An exposed face of β-strands poses a mixed chemical problem. On this target, a GNAT family N-acetyltransferase, long basic side chains stand among small hydrophobic patches, with acidic loops alongside. A binder has to cover the nonpolar surface while giving the charged groups partners to replace the water they lose.

Target sequence: MSLRADRPARRGDPVTDDDVEIVRDDEASRYRLLLGGGQAGFAKFRASPGRIIFTHTVVDPAFEGRGLGSMLARFVVEDAVRRGERIVPRCPFIAAWLRKHPGYEESIDWPGGQPATA

Starting binder, an antibody Fv: VH: EVQLVQSGAEVKKPGESLKISCKGSGYSFTDHVIGWVRQMPGKGLEWMGDIDPAYDIITYSEKFKVQVTISADKSISTAYLQWSSLKASDTAMYYCARTRVDDDSGDDDALDYWGQGTLVTVSS VL: DIVMTQTPLSLSVTPGQPASISCRSSQSLEILNLGNYLHWYLQKPGQSPQLLIYKASNRFSGVPDRFSGSGSGTDFTLKISRVEAEDVGVYYCSQSYSKAKTFGQGTKVEIK

Structure prediction before any mutation:
Amino acid sequence: MSLRADRPARRGDPVTDDDVEIVRDDEASRYRLLLGGGQAGFAKFRASPGRIIFTHTVVDPAFEGRGLGSMLARFVVEDAVRRGERIVPRCPFIAAWLRKHPGYEESIDWPGGQPATA
Amino acid sequence: EVQLVQSGAEVKKPGESLKISCKGSGYSFTDHVIGWVRQMPGKGLEWMGDIDPAYDIITYSEKFKVQVTISADKSISTAYLQWSSLKASDTAMYYCARTRVDDDSGDDDALDYWGQGTLVTVSS
Amino acid sequence: DIVMTQTPLSLSVTPGQPASISCRSSQSLEILNLGNYLHWYLQKPGQSPQLLIYKASNRFSGVPDRFSGSGSGTDFTLKISRVEAEDVGVYYCSQSYSKAKTFGQGTKVEIK
Repeated sequence: MSLRADRPARRGDPVTDDDVEIVRDDEASRYRLLLGGGQAGFAKFRASPGRIIFTHTVVDPAFEGRGLGSMLARFVVEDAVRRGERIVPRCPFIAAWLRKHPGYEESIDWPGGQPATA
Repeated sequence: EVQLVQSGAEVKKPGESLKISCKGSGYSFTDHVIGWVRQMPGKGLEWMGDIDPAYDIITYSEKFKVQVTISADKSISTAYLQWSSLKASDTAMYYCARTRVDDDSGDDDALDYWGQGTLVTVSS
Repeated sequence: DIVMTQTPLSLSVTPGQPASISCRSSQSLEILNLGNYLHWYLQKPGQSPQLLIYKASNRFSGVPDRFSGSGSGTDFTLKISRVEAEDVGVYYCSQSYSKAKTFGQGTKVEIK
């Protein structure tokens, strides 16, 4: 976490994959988004064996508009699938991202967990 | 308005089972995590674990993980704390409490409303 | 687990005088400028605990403005600007930064 402006090495440049690291922190129940080693956002979750509930997603306003939110969403969804976890996207950002990116339907339990019919 | 009402005091013998309850009212039960907190006589507060009743996601303190079972029945807005075999060292006050929800910054898990407590006395 | 250490463990205060309680955590409780996941509770004699301050400095609904919280990272303070008889009890800090929540040992506040 940085209150300081000068921590990231390439802060004047467009964000690249080399600058971005996303790490799952089970102790804090968050995927941490790191930019140049500094905290730039997170996705908060609650998890049990085989299931992960995404509750809140934050990207530091100083870094908005750089595609970091989408990178975070993609990473956490793909990481959960890799781990065999069913995804419950309670977080509006992750939910919207999943609606825009088909291909994960077999791994999603949509909020409202009821039959898909109305 | 928001209330957490716990089951009454219990006097038990070592080896007996026990299930105590915490009924929430005045809010949407499945929107909040319910935590359980132990207070041994004359001692401080200890978080035992919590449950997200919407999804039955349970988190235990490592200390209590094998000692108790946390569960909920969302159809009657009730959370439970349960022992299969009580020990004298389980004598304590047990509180339930619910977490705050904050749409702007995410859940902070502060315990904003507490039950009245259930005193459990285990003695031979 | 994150260890929460309160000082003092006991405090005797003349009515109308200020009181200050310190809470230190074994690691930072700050998340991404969203705040510090440190909370304060009061347990009055014979009662359930009640929330006073959440996220270090926010007074919970109904809490008198003589209670204030401050601090960040690992060091936090609860202040009571003028202690009243109804403020007697045990004050606990607690962290919710990790999924394994922990409380401080408690600070007993008494009136002299």

All structures and effects on binding here were computed, not measured. Binder residues carry H: for the heavy chain or L: for the light chain, and target residues have no prefix. Numbering runs sequentially along each chain rather than by an antibody scheme.

In the starting model, H:D52 formed salt bridges with R46 and R90, H:D107 with R46, and H:D109 with K44. H:Y55 and H:I57 lay against I53. On the light chain, L:I31, L:L32 and L:L34 gathered around F42, while CDR-L3 made hydrogen bonds to E27, R30 and R32. Each step was made on the running best, initially this design.

## Step 1: H:S28T and L:I31V

H:S28T and L:I31V were assessed together, and the predicted verdict was neutral. Neither serine nor threonine at H:28, in CDR-H1, held a steady contact with the target. In CDR-L1, the shorter valine kept the isoleucine's contact with F42 but no longer reached R30, suggesting that nonpolar contact with this arginine contributed little. The starting design remained the running best.

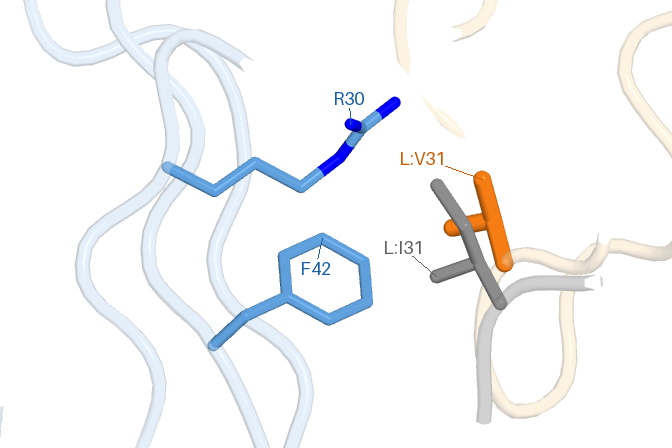
L:I31V beside R30 and F42, with the old side chain gray, the new one orange and the target's residues blue. Throughout, dashed lines are the polar contacts of just the one model drawn; only those that persist from model to model count as bonds in the text.

## Step 2: H:G106S and L:I31Q

Binding was evaluated for H:G106S with L:I31Q, and the pair was predicted to help. L:Q31 still lay against R30 and F42 and added a hydrogen bond to R30. Glutamine plausibly suits this border, since its methylenes can rest on a ring while its amide accepts a bond from arginine.

In CDR-H3, H:S106 lost the glycine's backbone hydrogen bond to H56 and had no steady partner. Nearby, H:D107 exchanged a backbone bond to K44 for a salt bridge, and H:D108 gained a salt bridge to R46. Either region could account for the improvement. Both mutations were carried forward in the new running best.

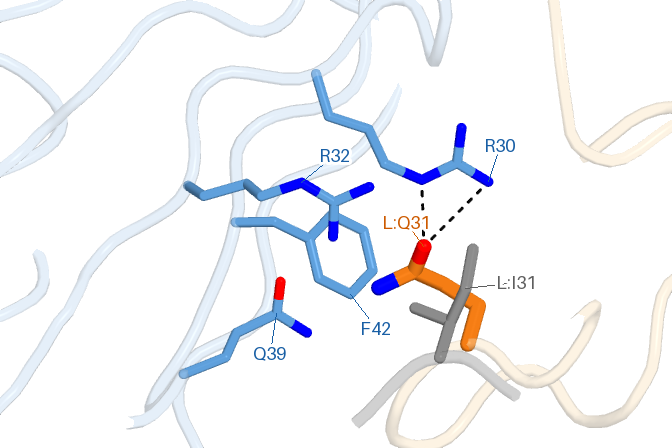
L:I31Q with target residues R30, R32, Q39 and F42.

## Step 3: H:D52L and L:Q31Y

For the variant with H:D52L and L:Q31Y, predicted binding deteriorated sharply. H:D52, in CDR-H2, had paired with R46 and R90, whereas leucine only grazed them and I53. L:Y31 kept a hydrogen bond to R30 and spread onto R32 and Q39. Removing a carboxylate from between arginines is a likely cost, even though H:D50 picked up R46, but the tyrosine may have contributed. Neither mutation was kept.

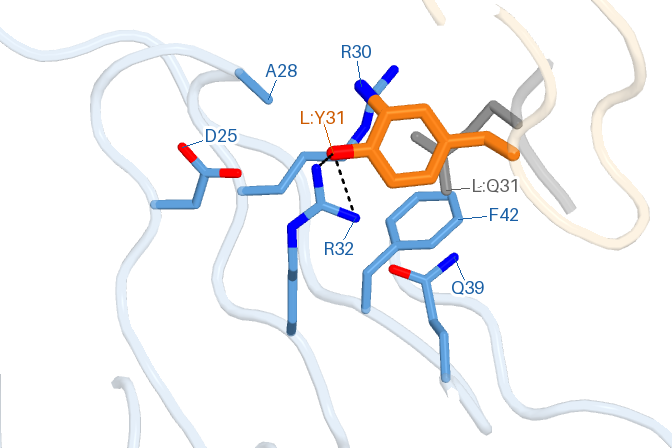
L:Q31Y among target residues including R30, R32, Q39 and F42.

## Step 4: H:I57V and L:K99T

The variant carrying H:I57V and L:K99T showed greatly reduced binding in the prediction. In CDR-H2, isoleucine had touched R46, A47, S48, R51 and I53, while valine in this model reached only I53. In CDR-L3, the main-chain hydrogen bond between L:K99 and E27 gave way to a bond from threonine to S29. A β-branched residue may have shifted that loop, although the pair cannot separate the effects. The running best was unchanged.

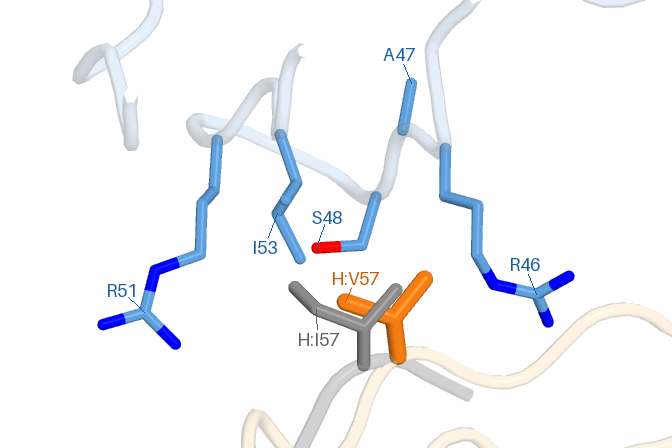
H:I57V with target residues R46, A47, S48, R51 and I53.

## Step 5: H:Y55D and L:N33F

If H:Y55D and L:N33F were made, the binder was expected to bind far worse. H:Y55 had rested on R51, I53 and V88, with a backbone hydrogen bond to R51, and L:N33 had touched V58. The variant could not be placed reliably, so its contacts are unknown. Aspartate would be a poor substitute for a ring covering hydrophobic side chains, and phenylalanine might crowd CDR-L1. Both were dropped.

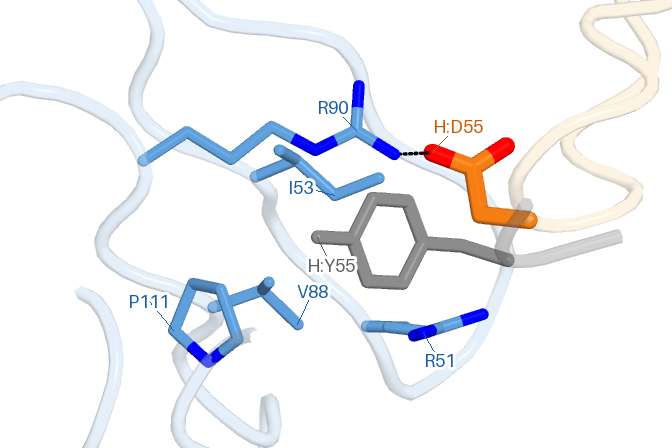
H:Y55D with target residues R51, I53, V88, R90 and P111.

## Step 6: L:Q31V and L:L34F

L:Q31V with L:L34F appeared strongly detrimental to modelled binding. Valine retained F42 but lost the glutamine's hydrogen bond and packing with R30. L:F34 kept the leucine's contact with F42 and reached V58, which L:N33 ceased to touch. The loss could reflect the missing polar partner for R30, an awkward fit for the larger ring, or both. The running best stood.

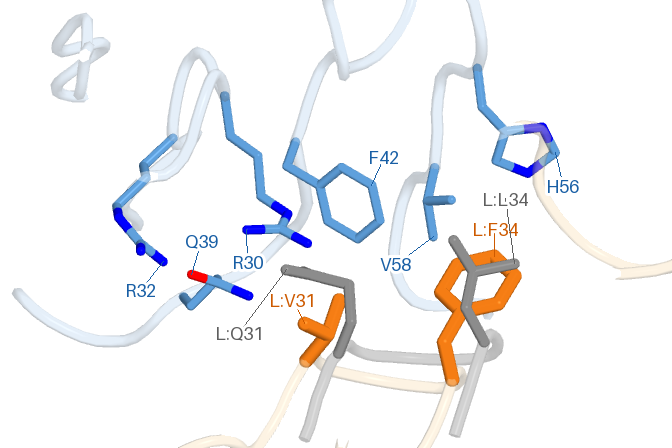
L:L34F and L:Q31V near target residues including R30, F42, H56 and V58.

## Step 7: L:S98E and L:K99L

L:S98E and L:K99L were assessed, and the computed verdict was a large loss. L:S98 had brushed E27 and A28, and L:K99 had bonded to E27 backbone to backbone. No dependable arrangement emerged for the variant. Adding an acid and removing a base beside D26 and E27 could create repulsion, though this is an inference from charge alone. Neither mutation was retained.

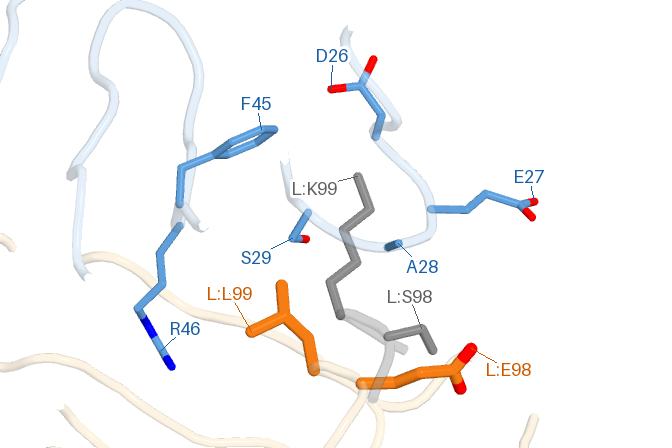
L:K99L and L:S98E near target residues including D26, E27, A28 and S29.

## Step 8: H:D107E and L:Y97R

Binding was evaluated for H:D107E with L:Y97R, which hurt it badly in the prediction. H:D107 had formed a salt bridge with K44, while L:Y97 had lain against R30 and hydrogen-bonded to both R30 and R32. The new complex was too uncertain to interpret. Arginine would bring positive charge toward those target arginines, and glutamate, though still acidic, would move the carboxylate farther out. The pair was discarded.

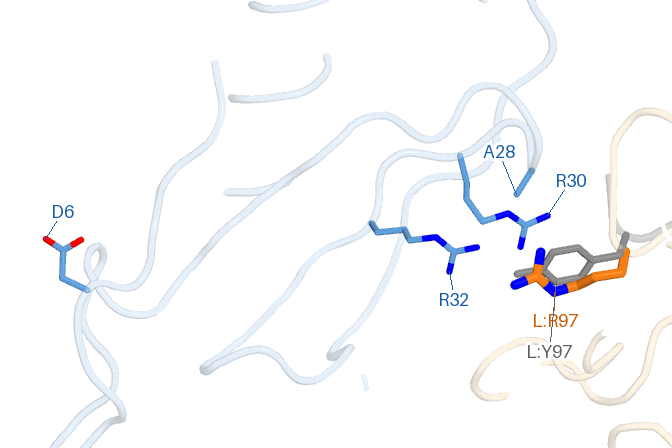
L:Y97R with target residues D6, A28, R30 and R32.

## Step 9: L:L34F and L:Y97W

For the variant with L:L34F and L:Y97W, computed binding fell steeply. L:F34 again touched F42 and V58. Tryptophan kept the backbone bond to R30 and lay against A28 and R32, but lost the tyrosine's hydrogen bond to R32. Elsewhere, H:D108 lost its salt bridge to R46 as H:D109 gained one to K44. Having also appeared in step 6, L:L34F came under suspicion, though it was not tested alone. The running best stayed.

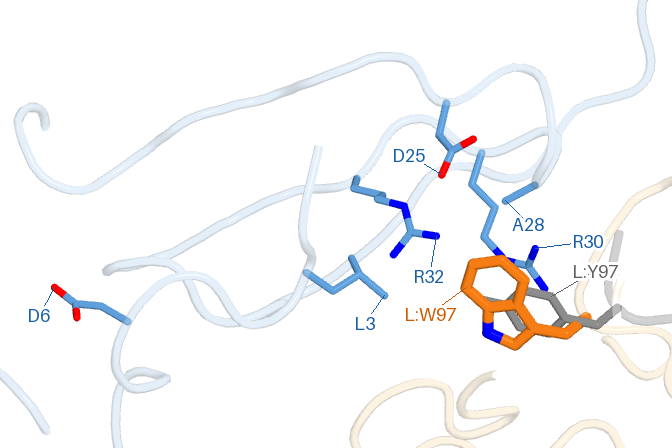
L:Y97W among target residues including D25, A28, R30 and R32.

## Step 10: H:D107N and L:Q31F

The H:D107N and L:Q31F variant showed much weaker predicted binding. It had no trustworthy placement on the target, leaving only the old contacts to reason from. Asparagine lacks the charge that paired H:D107 with K44, and phenylalanine lacks the amide that bonded L:Q31 to R30. Either omission could leave a basic side chain poorly satisfied. Neither mutation went forward.

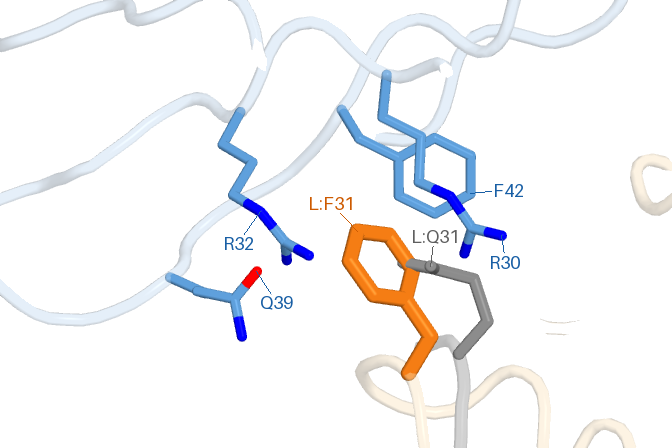
L:Q31F with target residues R30, R32, Q39 and F42.

## Step 11: H:V33Y and L:K99R

With H:V33Y and L:K99R made, the binder was predicted to bind much worse. H:V33, in CDR-H1, had only skimmed R46, and L:K99 had held E27 through its main chain. These contacts do not explain the result, and the variant's position was unresolved. Tyrosine may be too large for the space near R46, or arginine may disturb CDR-L3 despite preserving its charge. The running best was retained.

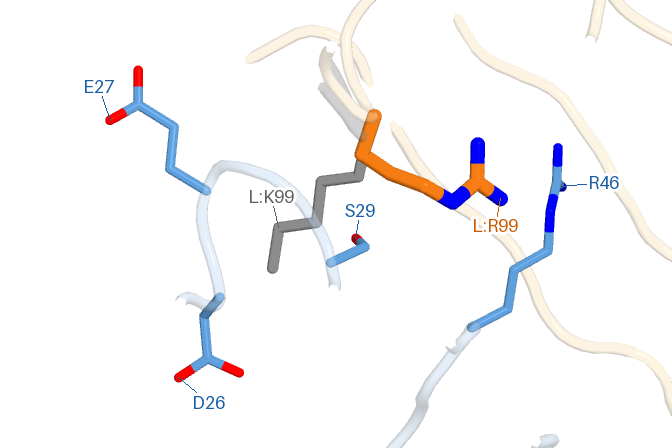
L:K99R with target residues D26, E27, S29 and R46.

## Step 12: L:Y97L and L:S98H

L:Y97L with L:S98H appeared inconsequential for predicted binding. Leucine preserved the backbone bond to R30 but gave up the tyrosine's packing there and its hydrogen bond to R32, which bonded to L:Q31 instead. Histidine settled against E27 and A28, where serine had made only glancing contact. The tyrosine thus seemed replaceable in this setting, perhaps because other residues compensated. With no clear gain, the pair was not kept.

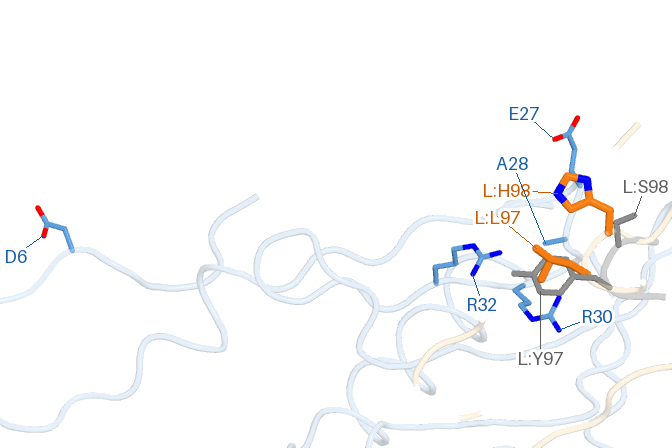
L:Y97L and L:S98H with target residues D6, E27, A28, R30 and R32.

## Step 13: H:Y55F and L:L32I

H:Y55F and L:L32I were assessed, and the predicted verdict was a heavy loss. H:F55 touched V88 and R90 but left I53 and R51, losing the backbone bond to R51 as well. L:I32 touched only Q39, where leucine had covered F42, V58 and D60. Removing a hydroxyl and moving a branch point look conservative, yet both residues shifted on their patches, and either shift could be costly. Both mutations were set aside.

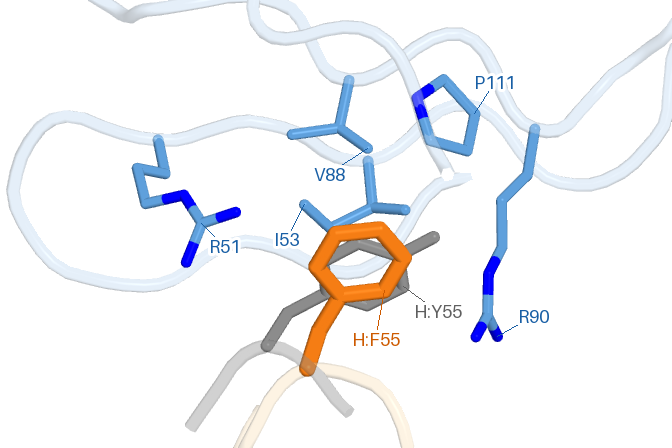
H:Y55F with target residues R51, I53, V88, R90 and P111.

## Step 14: H:Y55D and L:N33W

Binding was evaluated for H:Y55D with L:N33W, and the pair was computed to hurt it severely. As in step 5, no reliable complex formed in the model. The repeat fits a need for the tyrosine over I53 and V88. However, both steps also replaced the small L:N33 beside V58 with a bulky aromatic residue, so the causes remained entangled. The running best did not change.

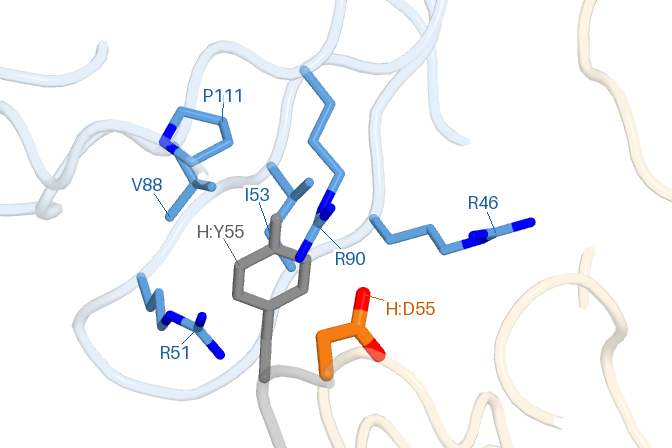
H:Y55D among target residues including R51, I53, V88 and R90.

## Step 15: H:V33D and L:Q31L

For the variant with H:V33D and L:Q31L, expected binding deteriorated greatly. Its contacts could not be established. An acid near R46 might seem attractive, but H:D52 and H:D108 already served that arginine, so another could have crowded like charges together. Leucine would also forfeit the glutamine's hydrogen bond to R30. Neither mutation was adopted.

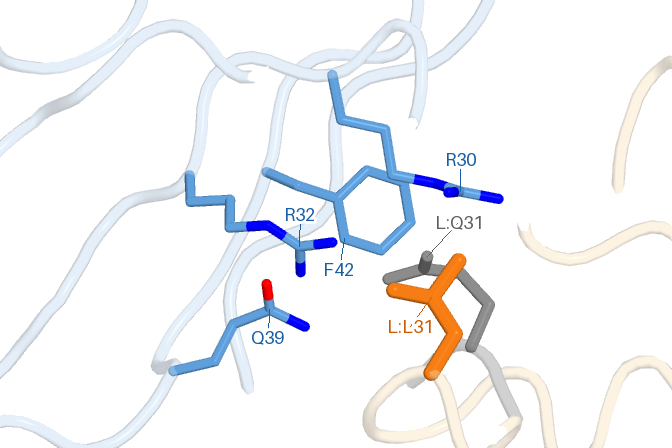
L:Q31L with target residues R30, R32, Q39 and F42.

## Step 16: H:S105T and L:L32F

The H:S105T and L:L32F variant showed essentially unchanged binding in the prediction. Threonine kept the serine's backbone hydrogen bond to H56, an interaction that needs no particular side chain. L:F32 retained F42, V58 and D60 and extended to Q39 and G41. Unlike isoleucine in step 13, it preserved the leucine's footprint, which may explain why it was tolerated. The running best remained that of step 2.

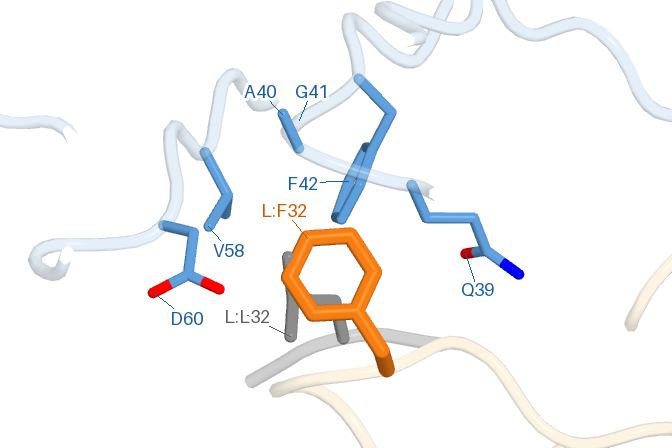
L:L32F with target residues Q39, A40, G41, F42, V58 and D60.

## Step 17: H:I57V and L:L34R

H:I57V with L:L34R appeared beneficial to predicted binding. This time valine kept R46, A47, R51 and I53, losing only S48. L:R34 lay against V58 instead of F42, presumably using its aliphatic stem, and formed no salt bridge. Elsewhere, H:T30 gained a backbone hydrogen bond to R90, H:V33 closed onto R46, and H:D52 met I53.

The gain may reflect better seating of the heavy chain, but neither mutation can take sole credit. Valine's acceptability here suggests that L:K99T, alone or in combination, lay behind the loss in step 4. This variant became the running best.

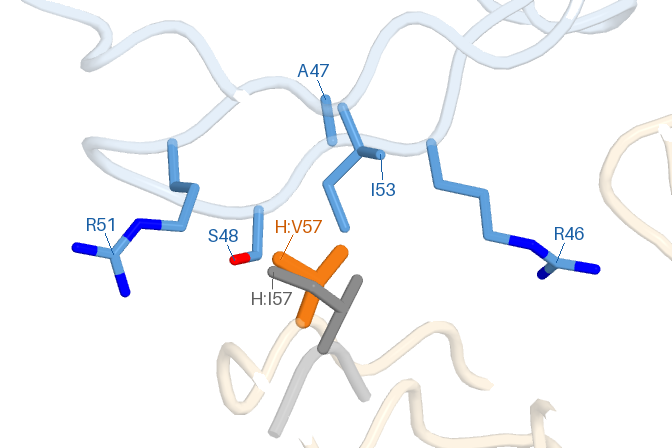
H:I57V with target residues R46, A47, S48, R51 and I53.

## What this target wants

The best design overall came from step 17 and carried H:I57V, H:G106S, L:I31Q and L:L34R. It was predicted to bind far better than the start, with a confidently modelled interface.

Final sequence: VH: EVQLVQSGAEVKKPGESLKISCKGSGYSFTDHVIGWVRQMPGKGLEWMGDIDPAYDVITYSEKFKVQVTISADKSISTAYLQWSSLKASDTAMYYCARTRVDDDSSDDDALDYWGQGTLVTVSS VL: DIVMTQTPLSLSVTPGQPASISCRSSQSLEQLNRGNYLHWYLQKPGQSPQLLIYKASNRFSGVPDRFSGSGSGTDFTLKISRVEAEDVGVYYCSQSYSKAKTFGQGTKVEIK

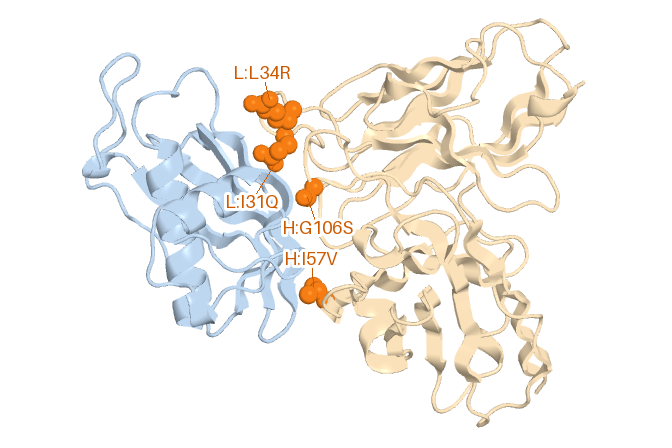
The whole final complex, with the target pale blue, the binder pale orange and the side chains that differ from the start as orange spheres.

The predictions favored heavy-chain acids facing the target's basic residues. In the final model, H:D50 and H:D108 paired with R46, H:D52 with R90, and H:D107 with K44, while H:S106 now bonded to the backbone of R90. Beside this network, they favored tyrosine at H:55 over I53 and V88, and a branched aliphatic residue at H:57.

On the light chain, they favored glutamine at L:31 to serve both R30 and F42, leucine or phenylalanine at L:32 to cover F42, and arginine at L:34 alongside V58. The favored designs also kept the backbone bonds from L:97 to R30 and from L:K99 to E27.

Because mutations came in pairs, the warnings are provisional. The predictions went against variants that neutralized H:D52 or H:D107, replaced H:Y55, H:V33 or L:K99, put aromatic bulk at L:33 or L:34, or brought like charges together around CDR-L3. Overall, they favored matched charges and preserved backbone bonds over simply touching more of the target.